# Editing a nanobody against a Cytophagia nucleotidyltransferase domain-containing protein

The target, a nucleotidyltransferase domain-containing protein from Cytophagia: MIYKMVHRNTIFKQVRNVVHSFDPQARIILFGSRARGDHRQDSDWDFMVLTEKEFDWKQESDFRNKVYYDIELKTDAVIYATIENQKNWEIYKNADPFYINIAKEGVEI

The starting nanobody: QVQLVESGGGLVQAEGSLRLSCLVSGDIPNMRNIGWYRQAPGKQREFVARINSEDDIYYADSVRGRFTISKDNSKKTLYLQMGSLQPEDTAVYYCRLEGTFAYWGQGTQVTVSS

Backbone model:
């Protein structure tokens, strides 16, 4: 059986498209096993999205739906995107191991 | 649509123990990245403990060895078992879930008397 292989640059392009449709200036950081390079073929894609905008509940729902329909459904990738305010990131990346690890291991795309 | 409700706080003597709970409700897929923070009067909110998406457990240095974080996915509940409590542990304790956005509970007060 031959799987359709999805290149990471294809995933990066689609993630940029979705994220920048909501905030063109948002920064995007890949983290987790795919940033470290110890992933499996079926590993999740973990992204931290840094923005100065505030999103409401409808925009949160619209974002999740766009990730699903524009990326996950078309590629079979599982995408986890966490949206964090840039100001909070600057605080947490020095204090919370979750954010510290992203700052240490993450790949900005 | 996501709610986090902390409980289990109270007044306790130094060297005592408390168990905090955080009930997660609403439309969420999982509790794959969830933790505890605390805020003492006049101080910044600080990290306490976290279970991340890979089930790794992290503690702040000030609580390592005294506190134990755990969760029960079937009950949608996060726990913090706090032992060897000291007056400096006095704070409002908050549950935080990392979804697409961060979700916070309203907090539960823990007061440790000397």
């Amino acid at each position: 059986m031959i799987y359709k292989m999805v290149h990471r640059n294809t995933i990066f392009k689609q993630v940029r498209n979705v994220v920048h449709s909501f905030d063109p200036q948002a920064r995007i950081i890949l983290f987790g096993s795919r940033a470290r390079g110890d992933h499996r073929q079926d590993s999740d894609w973990d992204f931290m999205v840094l923005t100065e905008k505030e999103f409401d509940w409808k925009q949160e729902s619209d974002f999740r739906n766009k990730v699903y329909y524009d990326i996950e459904l078309k590629t079979d990738a599982v995408i986890y995107a966490t949206i964090e305010n840039q100001k909070n990131w600057e605080i947490y990346k020095n204090a919370d191991p979750f954010y510290i690890n992203i700052a240490k291991e993450g790949v900005e795309i | 649509q996501v709610q986090l409700v902390e409980s289990g706080g109270g007044l306790v003597q130094a060297e005592g123990s408390l168990r905090l709970s955080c009930l997660v409700s609403g439309d969420i897929p999982n509790m794959r990245n969830i933790g505890w923070y605390r805020q003492a009067p006049g101080k910044q909110r600080e990290f306490v403990a976290r279970i991340n998406s890979e089930d790794d457990i992290y503690y702040a240095d000030s609580v390592r060895g005294r506190f134990t974080i755990s969760k029960d996915n079937s009950k949608k509940t996060l726990y913090l078992q706090m032992g060897s409590l000291q007056p400096e542990d006095t704070a409002v304790y908050y549950c935080r879930l990392e979804g697409t956005f961060a979700y916070w509970g309203q907090g539960t007060q823990v007061t440790v008397s000397s």

The nanobody's framework and CDR2 loop initially sit against target Asp96, Pro97 and Phe98. Its CDR3 reaches the target strand carrying Ile83 and Glu84 and the helix carrying Phe63 and Arg64, while CDR1 meets target Asp44 and Asp46.

Numbering is sequential along each chain and follows no antibody scheme. Each step modifies the baseline, the best design so far. All structures and binding effects here are computed predictions, not measurements.

## Step 1: E98F/G99A/T100K

In CDR3, Glu98 hydrogen-bonds to target Tyr99 but sits near the like-charged target Glu84. Gly99 grazes the target strand, and Thr100 rests against the helix, pairing backbones with target Ile83.

The replacements are expected to help greatly, and this becomes the baseline. In a shifted pose, binder Phe98 packs against target Thr82, Phe98 and Tyr99, while Ala99 brushes target Tyr80. Lys100 forms a salt bridge with target Glu72, lies against Tyr80 and hydrogen-bonds to the backbones of Ile79 and Ala81. Relieved repulsion, aromatic packing and the new charge pair may all contribute.

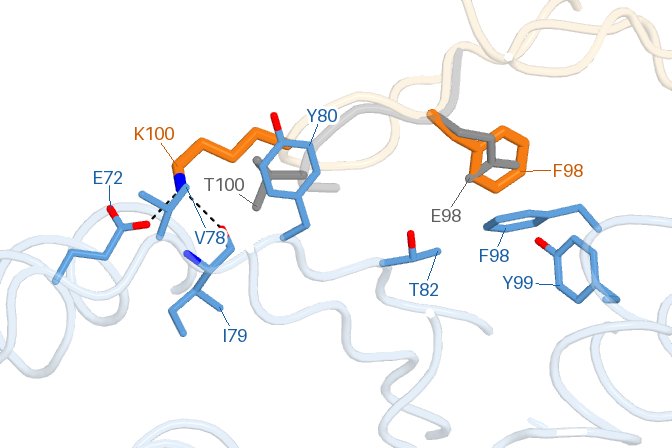
T100K and E98F near target Glu72, Tyr80 and Phe98, with the old binder laid onto the new pose (old side chains gray, new orange, target blue). Here and below, any dashes link polar atoms that lie close in one sampled model; only those that persist from model to model count as bonds in the text.

## Step 2: R50L/F98Y/F101M

Arg50 in CDR2 pairs with target Asp96. In CDR3, Phe98 meets the target's aromatic patch, and Phe101 nestles against target Phe63, Arg64, Val67 and Ala81.

The variant is expected to be a much weaker binder. The pose moves, Leu50 loses the salt bridge, Tyr98 leaves target Tyr99, and Met101 reaches only target Glu60 and Arg64. Both charge pairing and hydrophobic fit probably suffer.

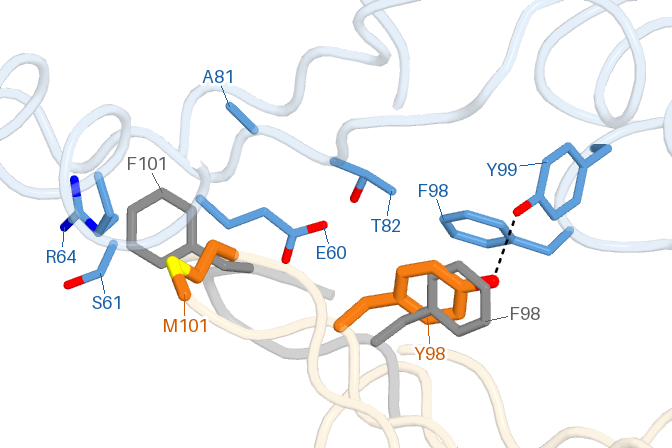
F101M and F98Y beside target Glu60, Arg64 and Phe98.

## Step 3: R50Y/F98Y/A102H

Binder Arg50 and Phe98, which both touch target Phe98, change along with CDR3's Ala102, which rests on target Thr82.

This is expected to hurt badly. Tyr50 lies against target Pro97 and Phe98, Tyr98 retains only target Phe98, and His102 stays on target Thr82. Packing in the shifted pose apparently cannot replace the lost salt bridge and aromatic fit.

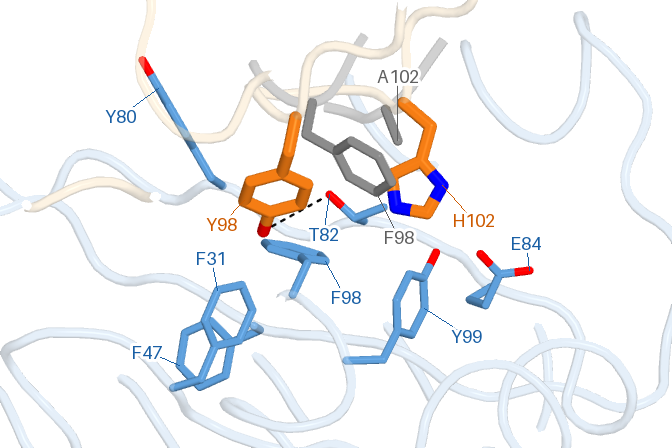
F98Y and A102H with target Thr82, Phe98 and Tyr99.

## Step 4: R50E/F98Y/K100Y

Alongside binder Phe98, this step replaces Arg50 and Lys100, the partners of target Asp96 and Glu72.

A far weaker binder is expected. In a new pose, Tyr98 hydrogen-bonds to target Asp96 and Tyr100 touches target Arg64 and Tyr80. However, both salt bridges disappear and Glu50 puts negative charge beside target Asp96, a likely penalty.

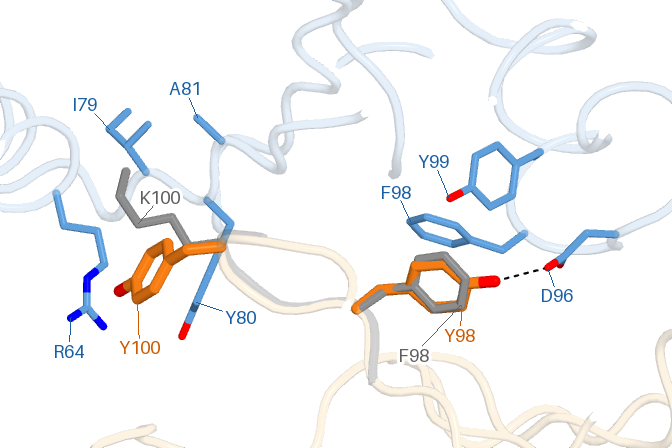
K100Y and F98Y near target Arg64, Tyr80 and Asp96, with the old binder laid onto the new pose.

## Step 5: R50Y/F98L/A99H

Binder Arg50 holds target Asp96, binder Phe98 covers the aromatic patch, and Ala99 only skims target Tyr80.

The combination is expected to hurt severely. No reliable pose emerges, so blaming the lost charge and ring is only an inference.

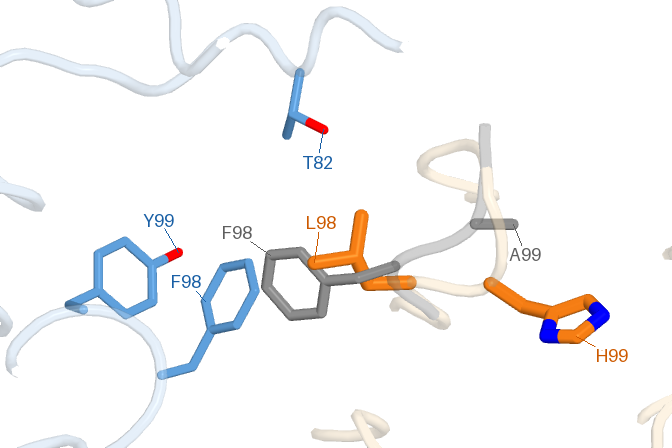
F98L and A99H beside target Thr82, Phe98 and Tyr99.

## Step 6: M31V/S53R

Neither Met31 in CDR1 nor Ser53 in CDR2 touches the target consistently.

The result is expected to be a stronger binder, and both replacements carry forward. The new residues also lack steady contacts, but binder Arg32 gains salt bridges to target Asp44 and Asp46 and contact with Tyr80. The benefit may be indirect, through loop shape or overall charge.

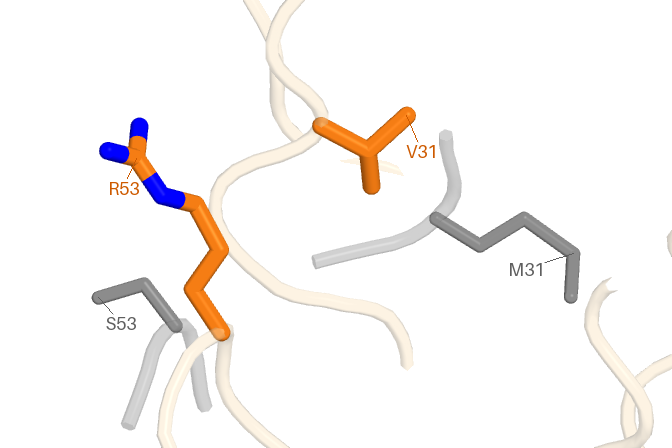
M31V and S53R, with the old binder laid onto the new pose and no target residue close enough to draw.

## Step 7: A102L/Y103Q

At the end of CDR3, Ala102 sits on target Thr82 and Tyr103 grazes target Arg64.

Replacing them is expected to hurt considerably, and the binder's placement becomes uncertain. Leucine may crowd a space suited to alanine, or the tyrosine may support the loop.

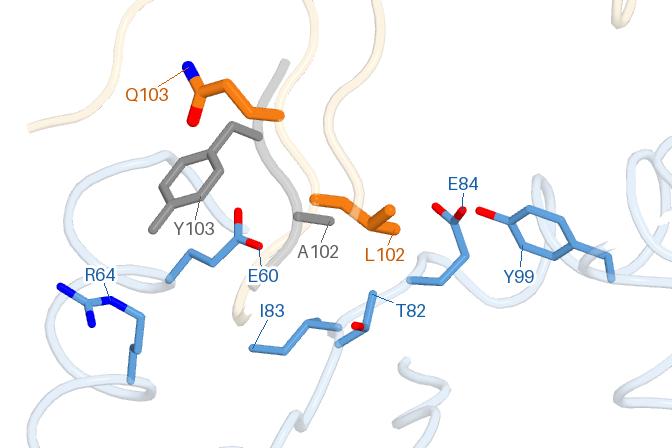
A102L and Y103Q near target Arg64 and Thr82.

## Step 8: R96H/F98Q

Arg96 in CDR3 pairs with target Glu84 and hydrogen-bonds to target Tyr99 and the Ile83 backbone. Binder Phe98 also touches that tyrosine.

This design is expected to be a much weaker binder and has no dependable pose. Histidine lacks arginine's reach and steady charge, and glutamine has no ring, so either could be responsible.

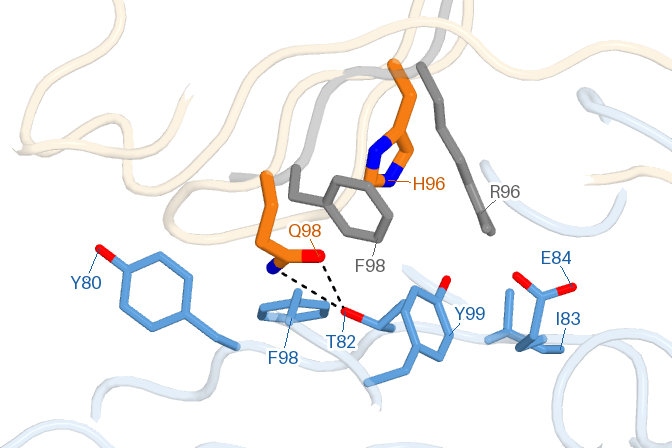
F98Q and R96H with target Glu84, Phe98 and Tyr99.

## Step 9: P29F/N30G/K100V

In CDR1, Pro29 has no regular partner and Asn30 brushes target Tyr80. Lys100 engages target Glu72 and the strand.

Together, the replacements are expected to hurt greatly. The pose is unresolved, though losing lysine's charge is a plausible cause.

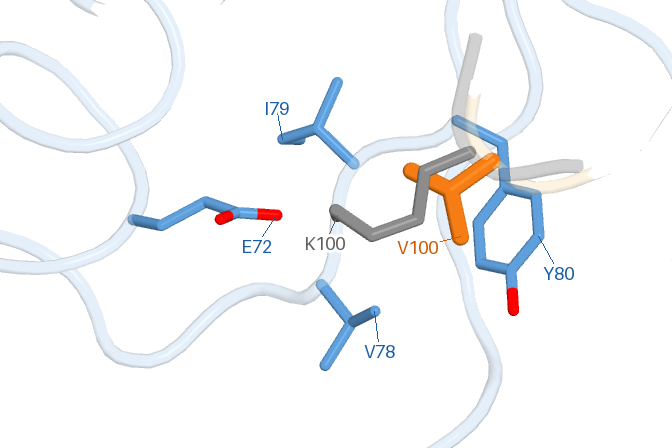
K100V near target Glu72 and Tyr80, with the variant laid onto the baseline pose.

## Step 10: R50K/R96Y/A99G

Binder Arg50 and Arg96 pair with target Asp96 and Glu84 respectively, while Ala99 makes little contact.

The expected result is a far weaker binder, with no trustworthy pose. Lysine preserves one charge, but tyrosine removes the other and glycine may loosen CDR3.

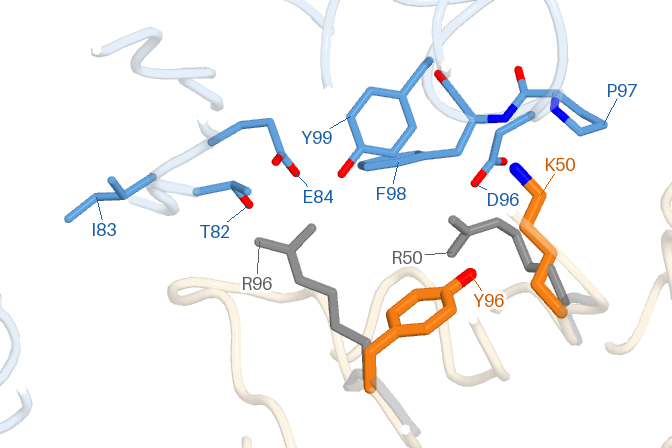
R50K and R96Y near target Glu84 and Asp96, with the variant laid onto the baseline pose.

## Step 11: N33F/R96S

CDR1's Asn33 lightly touches target Phe98, and Arg96 links target Ile83, Glu84 and Tyr99.

This pair is expected to hurt sharply. New contacts cannot be assigned, but serine is uncharged and probably too short to maintain arginine's network.

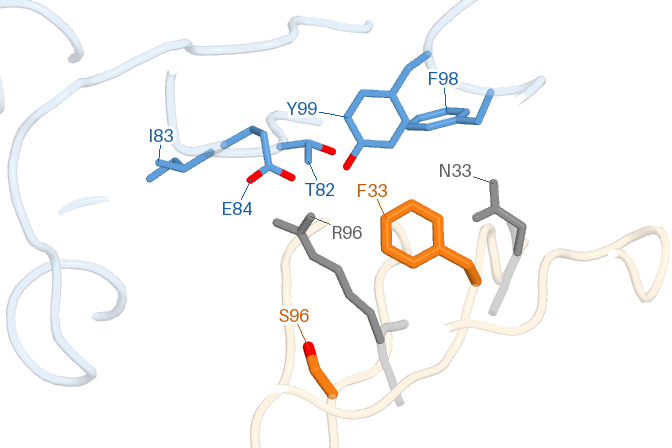
R96S and N33F beside target Glu84, Phe98 and Tyr99.

## Step 12: R32L/Y58E

Arg32 in CDR1 meets target Asp44, Asp46 and Tyr80, while Tyr58 in CDR2 lies against target Pro97.

The variant is expected to be a much weaker binder, and its pose is unclear. Lost salt bridges, lost ring packing or added negative charge could each matter.

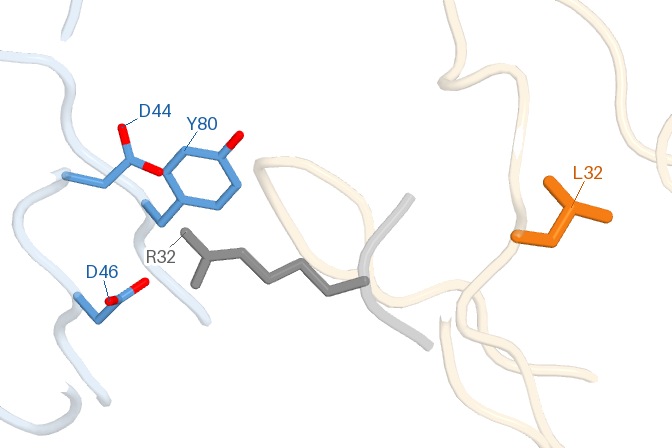
R32L near target Asp44, Asp46 and Tyr80, with the variant laid onto the baseline pose.

## Step 13: R50N/R96K/F101Y

The arginines facing target Asp96 and Glu84 change together with Phe101, which sits against the target helix.

These replacements are expected to hurt heavily, leaving no convincing pose. Asparagine removes a charge, and even the conservative changes may disturb hydrogen bonding or hydrophobic packing.

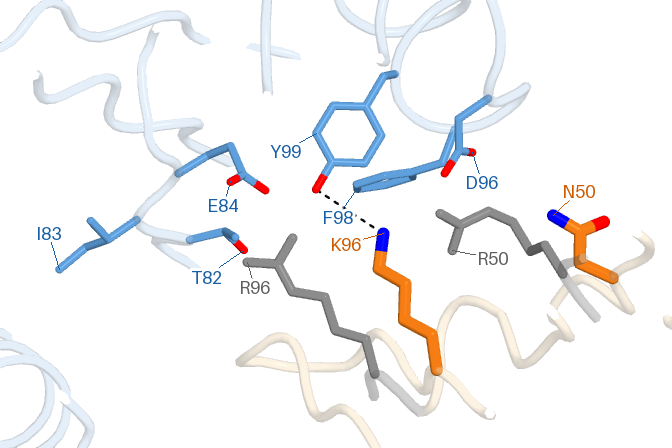
R96K and R50N with target Glu84 and Asp96.

## Step 14: I34M/N52D

Ile34 in CDR1 and Asn52 in CDR2 have no lasting target contacts.

The pair is expected to help and joins the baseline. Neither new residue gains a steady partner. Framework Phe47 picks up target Ala95, while binder Arg32 loses its salt bridges and packing. The contacts do not clearly explain the gain.

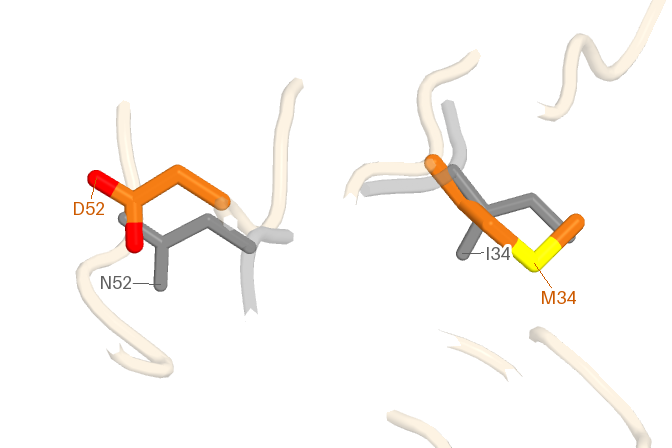
I34M and N52D, with no target residue close enough to draw.

## Step 15: R50Y/A102W

Large aromatics replace Arg50, the partner of target Asp96, and Ala102, which touches target Thr82.

A much weaker binder is expected, without a settled pose. The missing salt bridge and crowding by tryptophan are both plausible causes.

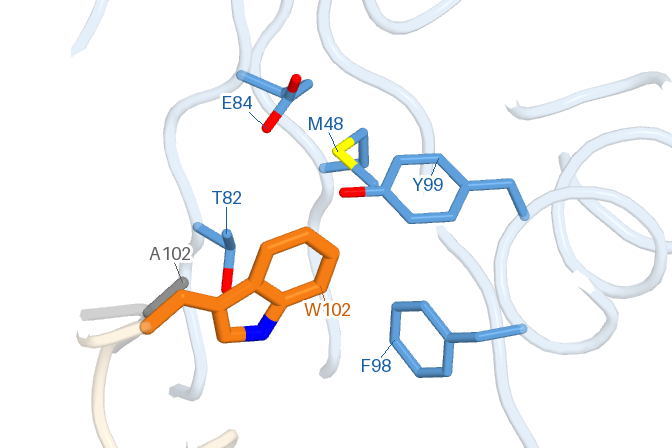
A102W among target Met48, Thr82 and Glu84.

## Step 16: P29S/K100V

Binder Pro29 has no steady contact, whereas Lys100 ties target Glu72 to the strand at Ile79 through Ala81.

This is expected to hurt substantially. Ser29 stays unengaged, and the pose shifts so that Val100 meets the helix and target Ile83 as the original threonine did. Short, branched side chains seem unable to supply lysine's reach and charge.

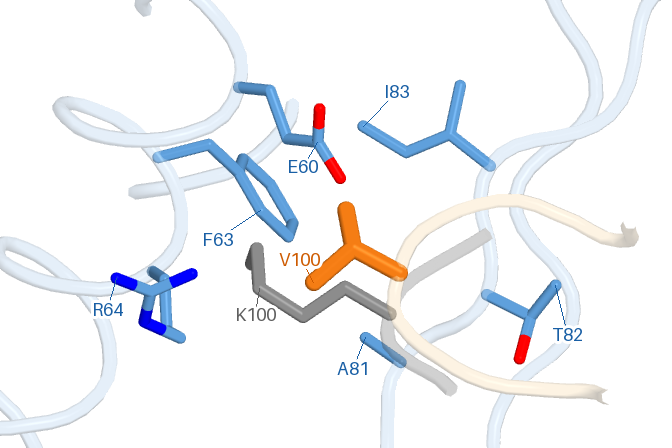
K100V near target Phe63, Arg64 and Ile83, with the old binder laid onto the new pose.

## Step 17: R53K/F101Q

Binder Arg53 grazes target Asp46 and Tyr80, while Phe101 fits against target Phe63, Arg64, Val67 and Ala81.

The design is expected to be a far weaker binder. Lys53 has no stable partner, and Gln101 keeps only target Arg64. Lost hydrophobic packing is the likelier cause.

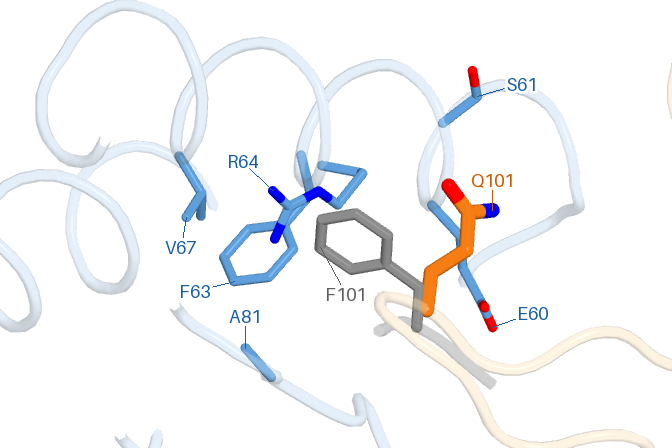
F101Q beside target Phe63, Arg64, Val67 and Ala81.

## Step 18: N33M/Y58K

Binder Asn33 skims target Phe98, and Tyr58 covers target Pro97.

The change is expected to hurt a great deal. Met33 and Lys58 pack against those same partners, but binder Phe47 loses target Ala95 and binder Phe98 loses target Thr82. Lysine may substitute poorly for a flat ring, though the contacts explain little of so large a drop.

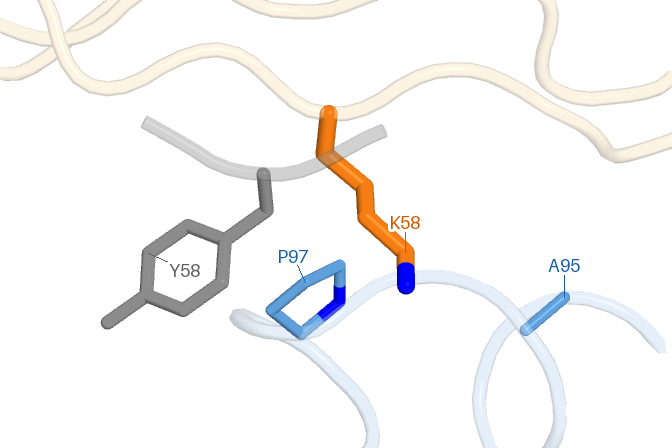
Y58K with target Ala95 and Pro97.

## Step 19: D55G/D56N/I57T

Asp55, Asp56 and Ile57 form a stretch of CDR2 without consistent target contacts.

Binding is expected to stay about the same, so the baseline stands. The new residues remain unengaged, and binder Arg32 regains its salt bridges without evident benefit.

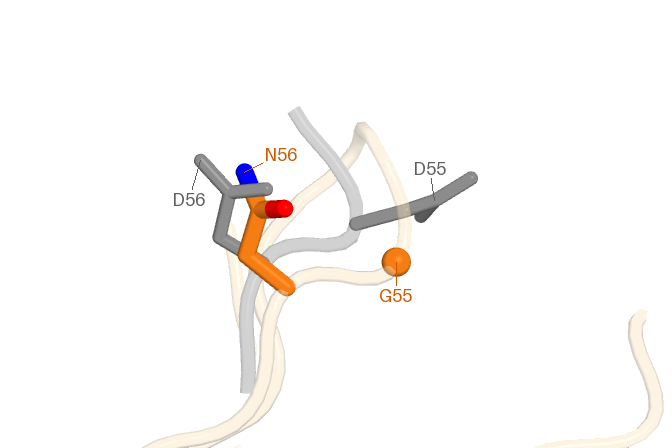
D55G and D56N, with no target residue close enough to draw.

## The resulting design

The best design combines M31V/I34M/N52D/S53R/E98F/G99A/T100K from steps 1, 6 and 14. It is expected to be a much stronger binder than the start, and its interface is predicted with confidence.

Its sequence: QVQLVESGGGLVQAEGSLRLSCLVSGDIPNVRNMGWYRQAPGKQREFVARIDREDDIYYADSVRGRFTISKDNSKKTLYLQMGSLQPEDTAVYYCRLFAKFAYWGQGTQVTVSS

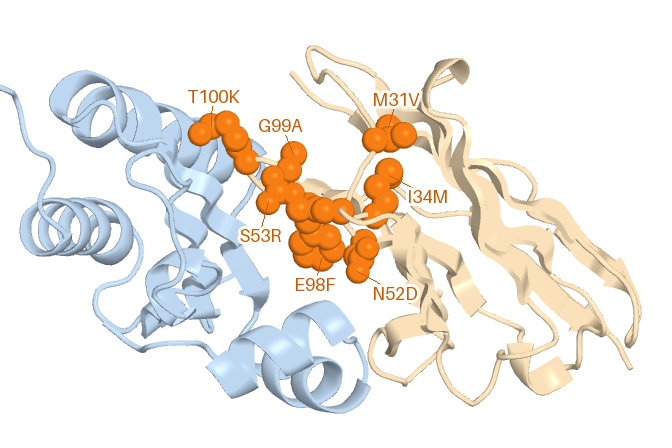
The final complex, with the target pale blue, the binder pale orange and side chains that differ from the start as orange spheres.

## What this target wants

The predictions favor long, positive binder side chains facing the target's acids: Arg50 at Asp96, Arg96 at Glu84 and Lys100 at Glu72. They also favor phenylalanine at binder position 98, against target Phe98 and Tyr99, and at 101, against target Phe63 and Val67. Around these, the preferred binder keeps a small Ala102, Tyr58 on target Pro97, and framework Tyr37 and Phe47 beside target Asp96.

Designs fare poorly in the predictions when they remove those charges, put an acid near target Glu84 or Asp96, make either phenylalanine more polar, or enlarge binder position 102. Replacements always come in groups here, so each preference is an inference. Extra contacts alone are a poor guide: binder Arg32's salt bridges come and go without tracking predicted binding.